# Swapping side chains on a minibinder for a PH domain-containing protein

A tyrosine sits in a loop near the end of the target chain, an aromatic ring in a stretch dotted with arginines and lysines. It belongs to a PH domain-containing protein from Dikarya, of which this sequence may be a single domain.

Target: MFNALIRTHHITSRKKVTKLKQAADATHVFALLRSGSSPGIMYVEGAEDGVRQWVESVHNLRYKDYQLVARPAAVQHGNQPTKESQLRPGLYETDTVSDFGRQLQDRGVYAWWRKAMGYAKE

Starting minibinder, 63 residues: SEEEKEDERAAKIMSRLDKVVKGKSEEEQQKYEKLFRRFFSKGKIDEAEKLLKKLEKEYKKKQ

The predicted pose of the binder on its target:
Amino acid sequence: MFNALIRTHHITSRKKVTKLKQAADATHVFALLRSGSSPGIMYVEGAEDGVRQWVESVHNLRYKDYQLVARPAAVQHGNQPTKESQLRPGLYETDTVSDFGRQLQDRGVYAWWRKAMGYAKE
Amino acid sequence: SEEEKEDERAAKIMSRLDKVVKGKSEEEQQKYEKLFRRFFSKGKIDEAEKLLKKLEKEYKKKQ
């Protein structure tokens, strides 16, 4: 399993989100967006080729202030993922950073996510 | 949790920073990003916000 993390200014275009949902279905990945408010944040998890293709789709949509803050790499679990998280491909949205972080905790990548964003203390 | 609240605050600070540095060079934008990440890594979120407020004041003067 591979994952990646993206930050943008906002995720507000419904047309672009629809395209990313179609891309997630086509590449068979899990994608989670923190949408509506700034910052826009995107998490993707799946097979290596699926993750790389989905990230390319985001880049091609030309989101403002796009940064690939964690490049596609093998998942680094810091806690046990729940079984429910492993059964949910497709694209999902949340409107808070707190809930975004909680969902990544369910996938076993909470510490990784905080470090990638620069929120973690040394 | 407290970490969730801190993460929410840090995310808002970085979003506000992105706005006020948008007209600067890419090198200057990266320097500010790095500086603010250092504040967060040392638990100095209040200090980061103080600096951000100064930058926001300078940004508004140039509007």

Nobody has measured binding here; the structures and outcomes all come from a model that predicts structure. Each round makes one or more swaps in the running best. At first that is the starting design, which the model cannot place reliably on the target.

## Round 1: A10→I

What happens when alanine 10, in the binder's first helix, becomes isoleucine?

Computed binding goes up sharply, and A10→I becomes the running best. The binder now has a defined pose, with I10 against target Y119. The larger hydrocarbon side chain probably gives that ring a surface that alanine cannot supply.

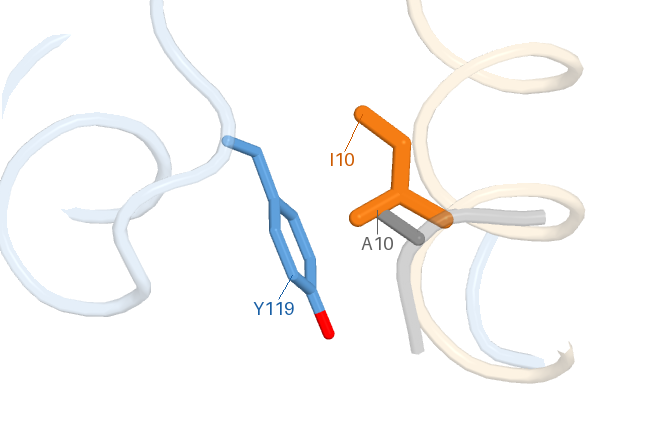
A10→I beside target Y119, with the old side chain gray, the new one orange and the target blue. The close-ups each come from a single predicted structure, whose polar contacts are dashed; the text goes by what most predictions agree on, which may be fewer bonds.

## Round 2: E4→Y + D7→K + I10→Q + S41→T

How do three swaps in the first helix and one in the second fare together?

The variant scores far below the running best. Its placement becomes uncertain. Beforehand, binder E4 lies against target S98, R102 and Y110, D7 forms a salt bridge with target R114, I10 meets target Y119, and S41 shares a backbone hydrogen bond with target E122. Lysine facing arginine is one suspect, but no swap is isolated.

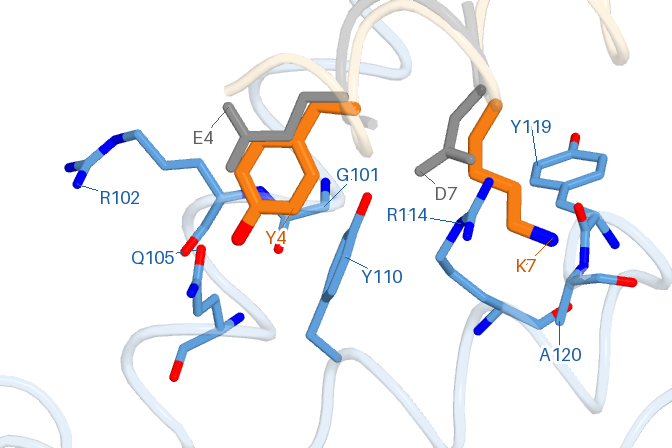
E4→Y + D7→K laid onto the earlier pose, near target R102, Y110, R114 and Y119.

## Round 3: E3→K

What does reversing the charge at binder position 3 do?

Computed binding is essentially unchanged, so the running best stays. Lysine keeps the backbone hydrogen bond to target Y110 and the packing against Y110 and R114, although the salt bridge to R114 gives way to neighbouring positive charges. That bridge seems dispensable.

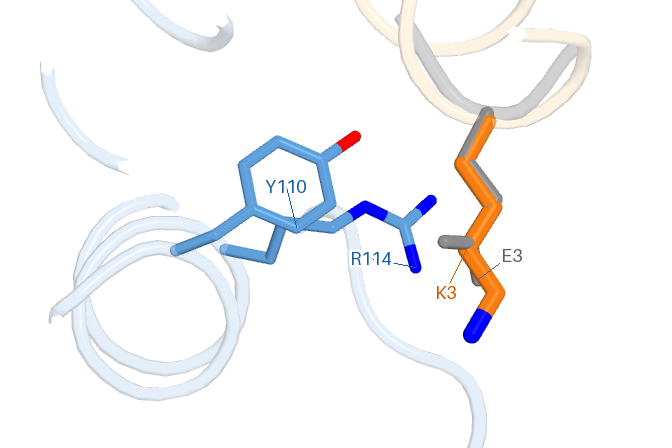
E3→K beside target Y110 and R114.

## Round 4: E3→K + E4→L + R37→L + F40→A

And if two leucines and an alanine accompany that lysine?

The modelled interaction gets much weaker, with no dependable pose. In the running best, E3 and E4 both meet target Y110, while in the second helix R37 sits near the like-charged target R7 and F40 grazes target G118, A120 and K121. E3→K alone is neutral, which points to the other swaps or the combination.

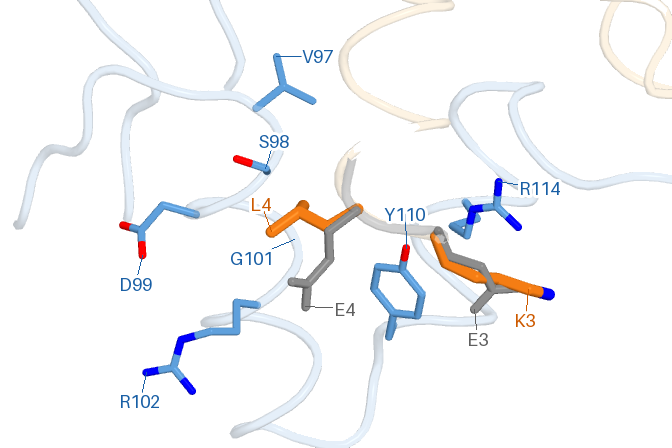
E3→K + E4→L laid onto the earlier pose, near target S98, R102, Y110 and R114.

## Round 5: E3→R + E4→K + A11→I + F40→M

What comes of two new positive charges, an isoleucine and a methionine?

This set is predicted to impair binding severely, leaving the pose unresolved. It replaces the glutamates beside target R114 and R102, enlarges the alanine against target P39 and V97, and alters the marginal contact at binder position 40. Repulsion and crowding are both plausible.

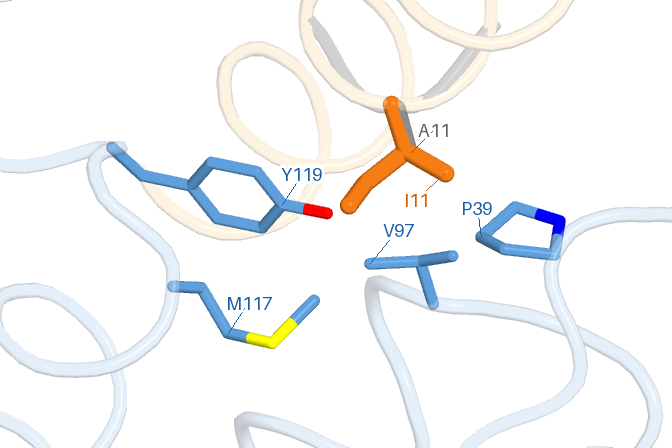
A11→I laid onto the earlier pose, near target P39, V97, M117 and Y119.

## Round 6: I10→V + S15→L + F40→D + G43→D

How does the binder respond to valine, leucine and two aspartates?

Computed binding goes down steeply, and no reliable placement remains. Valine shortens the side chain on target Y119, and leucine removes the hydroxyl of binder S15, which hydrogen-bonds to target S38. Binder F40 and the loop residue G43 only brush the target beforehand. Any of the four could contribute.

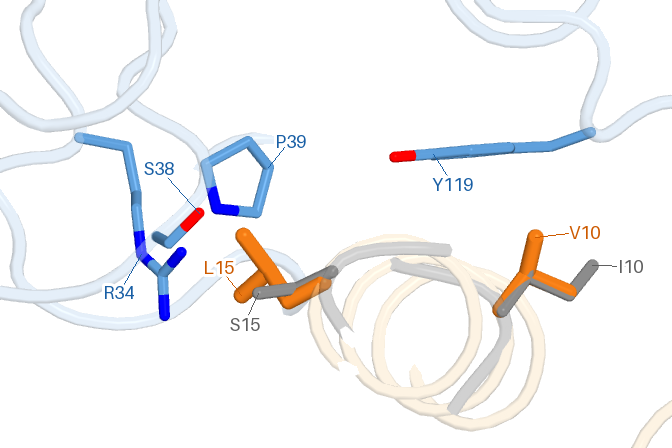
I10→V + S15→L laid onto the earlier pose, near target R34, S38, P39 and Y119.

## Round 7: D7→F

What if phenylalanine replaces the aspartate at binder position 7?

The variant is expected to be a much weaker binder, and the model cannot settle its position. D7 hydrogen-bonds to target Y110, pairs with R114 and nestles against W113 and Y119. Despite those aromatic neighbours, the spot appears to suit a small side chain that can make polar bonds.

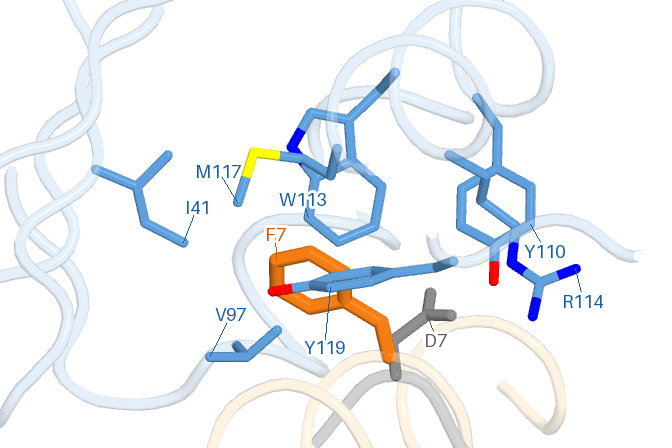
D7→F laid onto the earlier pose, among target Y110, W113, R114 and Y119.

## Round 8: E3→P + E4→P + R37→K + G43→P

Where do three prolines and a lysine lead?

They score far below the running best, without a trustworthy pose. Binder E3 and E4 each make a backbone hydrogen bond to target Y110. Proline lacks a backbone NH and restricts the chain's shape, so it may disrupt those bonds, though the swaps near target R7 and K121 could also matter.

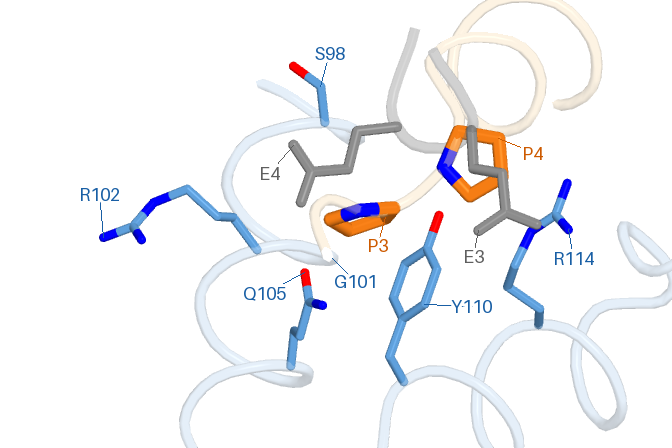
E3→P + E4→P laid onto the earlier pose, near target R102, Y110 and R114.

## Round 9: A11→I

What does isoleucine at binder position 11 do by itself?

The modelled interaction gets weaker. Alanine rests on target P39 and V97, whereas isoleucine meets Y110, W113, R114 and Y119 in a shifted pose. Binder M14 gains target Y119 and binder D18 gains target R34 and V97, but binder E3 loses its packing and salt bridge. The extra bulk seems to displace the helix.

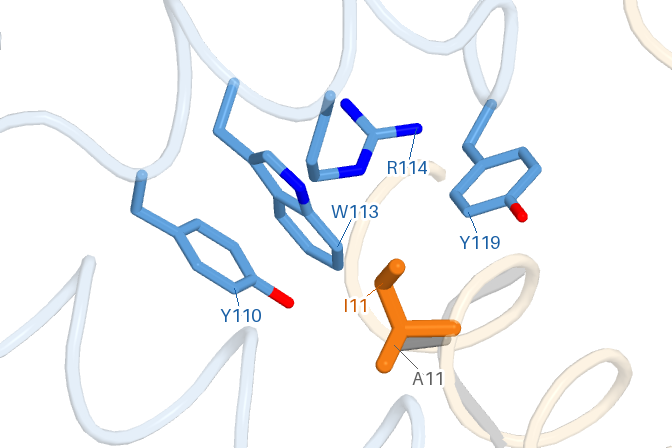
A11→I with the old binder laid onto the new pose, near target Y110, W113, R114 and Y119.

## Round 10: E6→W

How does tryptophan compare with glutamate at binder position 6?

It is predicted to impair binding greatly. E6 forms a salt bridge with target R114, while the variant has no clear pose. The cause could be the lost charge, the large ring or both.

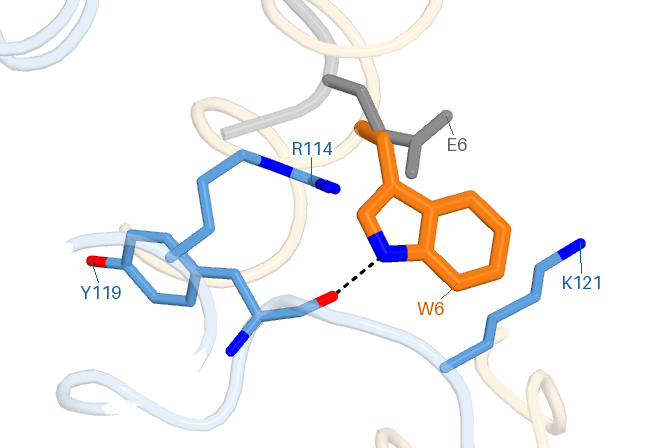
E6→W near target R114, Y119 and K121.

## Round 11: A11→R

What about arginine at binder position 11?

Computed binding falls a long way, and the placement becomes doubtful. A long, charged side chain is probably hard to accommodate where alanine's methyl group meets the nonpolar target residues P39 and V97.

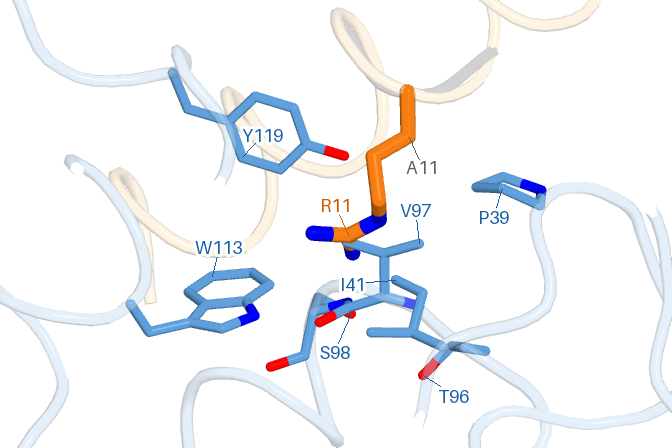
A11→R laid onto the earlier pose, near target P39, I41, V97 and W113.

## Round 12: E8→Q

What follows when binder glutamate 8 becomes its neutral amide?

The modelled interaction gets far weaker, and the pose is no longer reliable. E8 pairs with target R34, lies against V97, and hydrogen-bonds to the backbone of V97 and S98 and to the S98 side chain. Glutamine has nearly the same shape, suggesting that this network depends on the carboxylate.

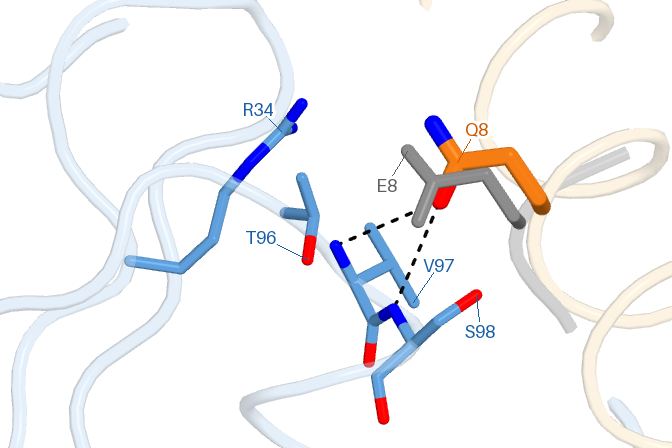
E8→Q beside target R34, T96, V97 and S98.

## Round 13: E8→M

How does methionine fare in the same place?

It too scores far below the running best, with no settled pose. Methionine offers hydrophobic surface but cannot reproduce the salt bridge to target R34 or the hydrogen-bond network, again implicating the carboxylate.

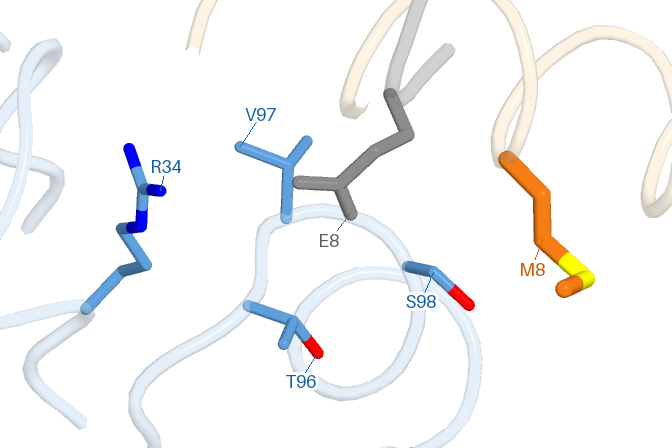
E8→M beside target R34, T96, V97 and S98.

## Round 14: E4→F

What does phenylalanine do at binder position 4?

It is predicted to improve binding, and E4→F joins A10→I in the running best. The ring keeps glutamate's packing against target S98, R102 and Y110 and adds G101 and Q105, although the backbone hydrogen bond to Y110 goes. Broader coverage of this helical surface probably outweighs that loss.

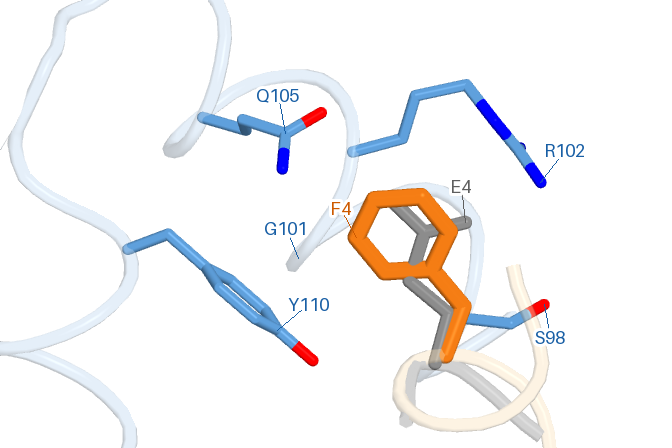
E4→F beside target S98, G101, R102, Q105 and Y110.

## Round 15: E3→Q + K5→E + E33→T + K42→D

What results when two glutamates turn neutral and two lysines turn acidic?

Computed binding goes up, and all four swaps are carried forward. Binder Q3 still lies against target Y110 and R114, without glutamate's salt bridge or backbone hydrogen bond. Position 5 still skims target S98, position 33 gives up a faint contact with target R7, and position 42 has no lasting contact either way.

Elsewhere, binder F40 gains target Y119, and binder S41 trades its backbone bond with target E122 for packing against K121. Target R114 loses its bridge to binder E6 and its packing with D7. Removing lysines may suit this positively charged site, but no single swap can take the credit.

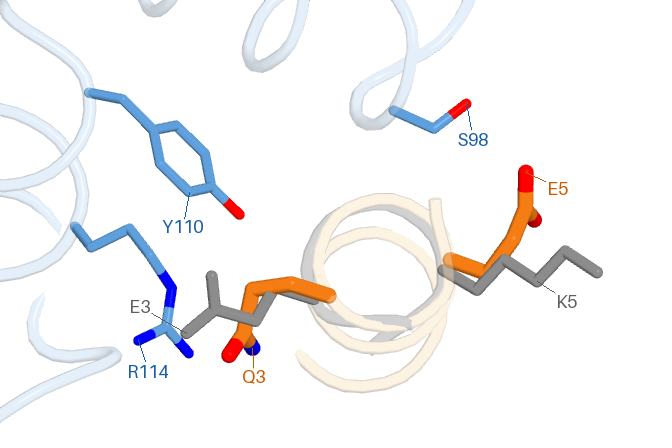
E3→Q + K5→E near target S98, Y110 and R114.

## Round 16: R38→S

What if arginine 38, in the binder's second helix, shrinks to serine?

The variant scores about level with the running best and is not kept. Neither side chain has a persistent target contact, and a new hydrogen bond from binder S41 to the backbone of target K121 brings no evident gain.

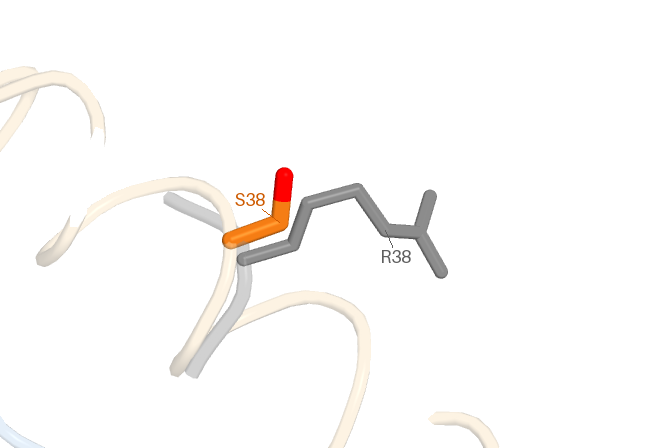
R38→S, with no target residue near enough to draw.

## Round 17: R37→Y

How does tyrosine fare one position earlier?

The variant is expected to be a weaker binder. Arginine lies against target G118, while tyrosine meets R7 and Y119. Binder E6, D18 and S41 gain contacts with target R114, H9 and G118, respectively. However, binder E8 loses its bridge to target R34, S15 its bond to target S38, and F40 its packing against target Y119. Those losses apparently count for more.

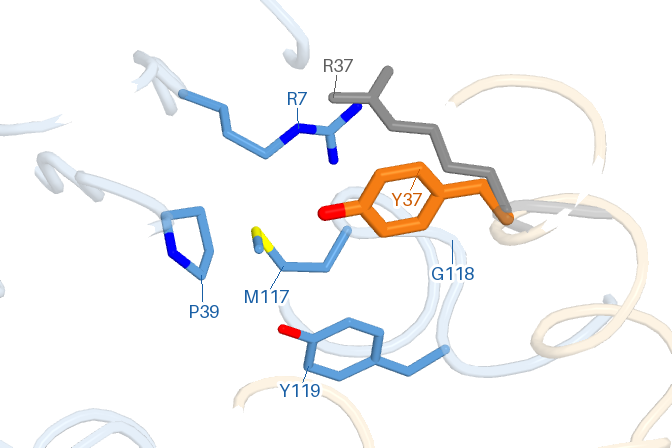
R37→Y with the old binder laid onto the new pose, near target R7, G118 and Y119.

## Round 18: A11→I

What does isoleucine at position 11 do in the present running best?

Computed binding drops sharply. Where alanine touches only target V97, isoleucine also reaches P39 and I41, but binder E8 and S15 lose hydrogen bonds to target S98 and S38. As before, bulk here seems to disturb how the helix sits.

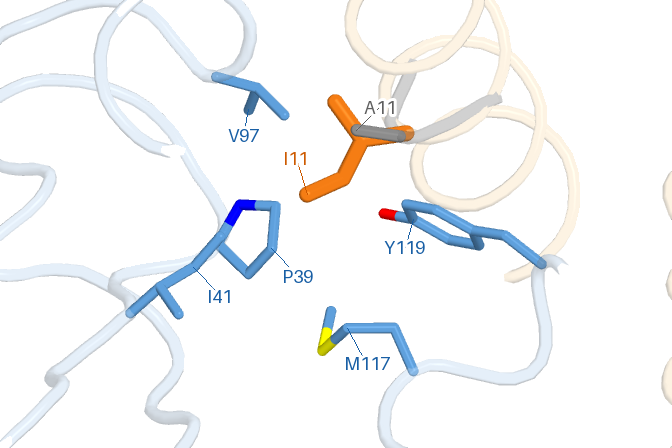
A11→I near target P39, I41, V97, M117 and Y119.

## The overall best: E3→Q + E4→F + K5→E + A10→I + E33→T + K42→D

The design from round 15 scores far above the start, and its interface is predicted with confidence.

Final sequence: SEQFEEDERIAKIMSRLDKVVKGKSEEEQQKYTKLFRRFFSDGKIDEAEKLLKKLEKEYKKKQ

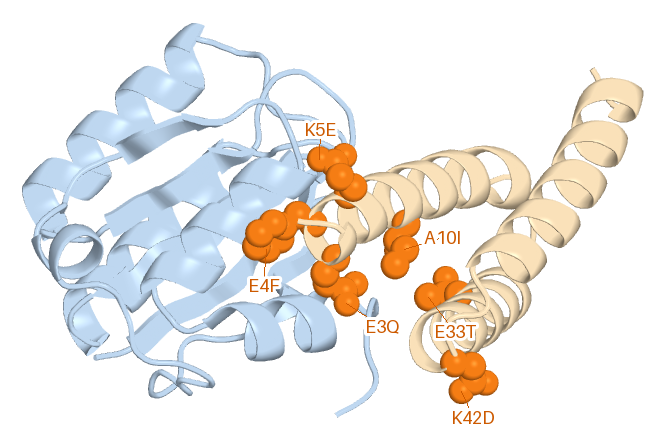
The final complex, with the target pale blue, the binder pale orange and side chains that differ from the start as orange spheres.

## What does this target want from a binder?

The predictions favor an interface carried mainly by the binder's first helix. They favor phenylalanine at position 4, spread over the target surface around R102 and Y110, and a hydrophobic side chain such as isoleucine at 10, against target Y119. Between them belong two carboxylates: D7 for target Y110 and R114, and E8 for target R34, V97 and S98. Position 11, over target V97, does best as a small alanine.

Binder S15 and D18 add polar links to target S38 and R7, while the second helix's R37, F40 and S41 cover the target loop from G118 to K121. Of these, only R37 is tested alone. Binder positions 3 and 38 appear more tolerant.

The predictions argue against removing the carboxylate at 8, placing large rings at 6 or 7, enlarging position 11, or putting tyrosine at 37. Extra packing seems to help only when it leaves the polar network around D7 and E8 in place.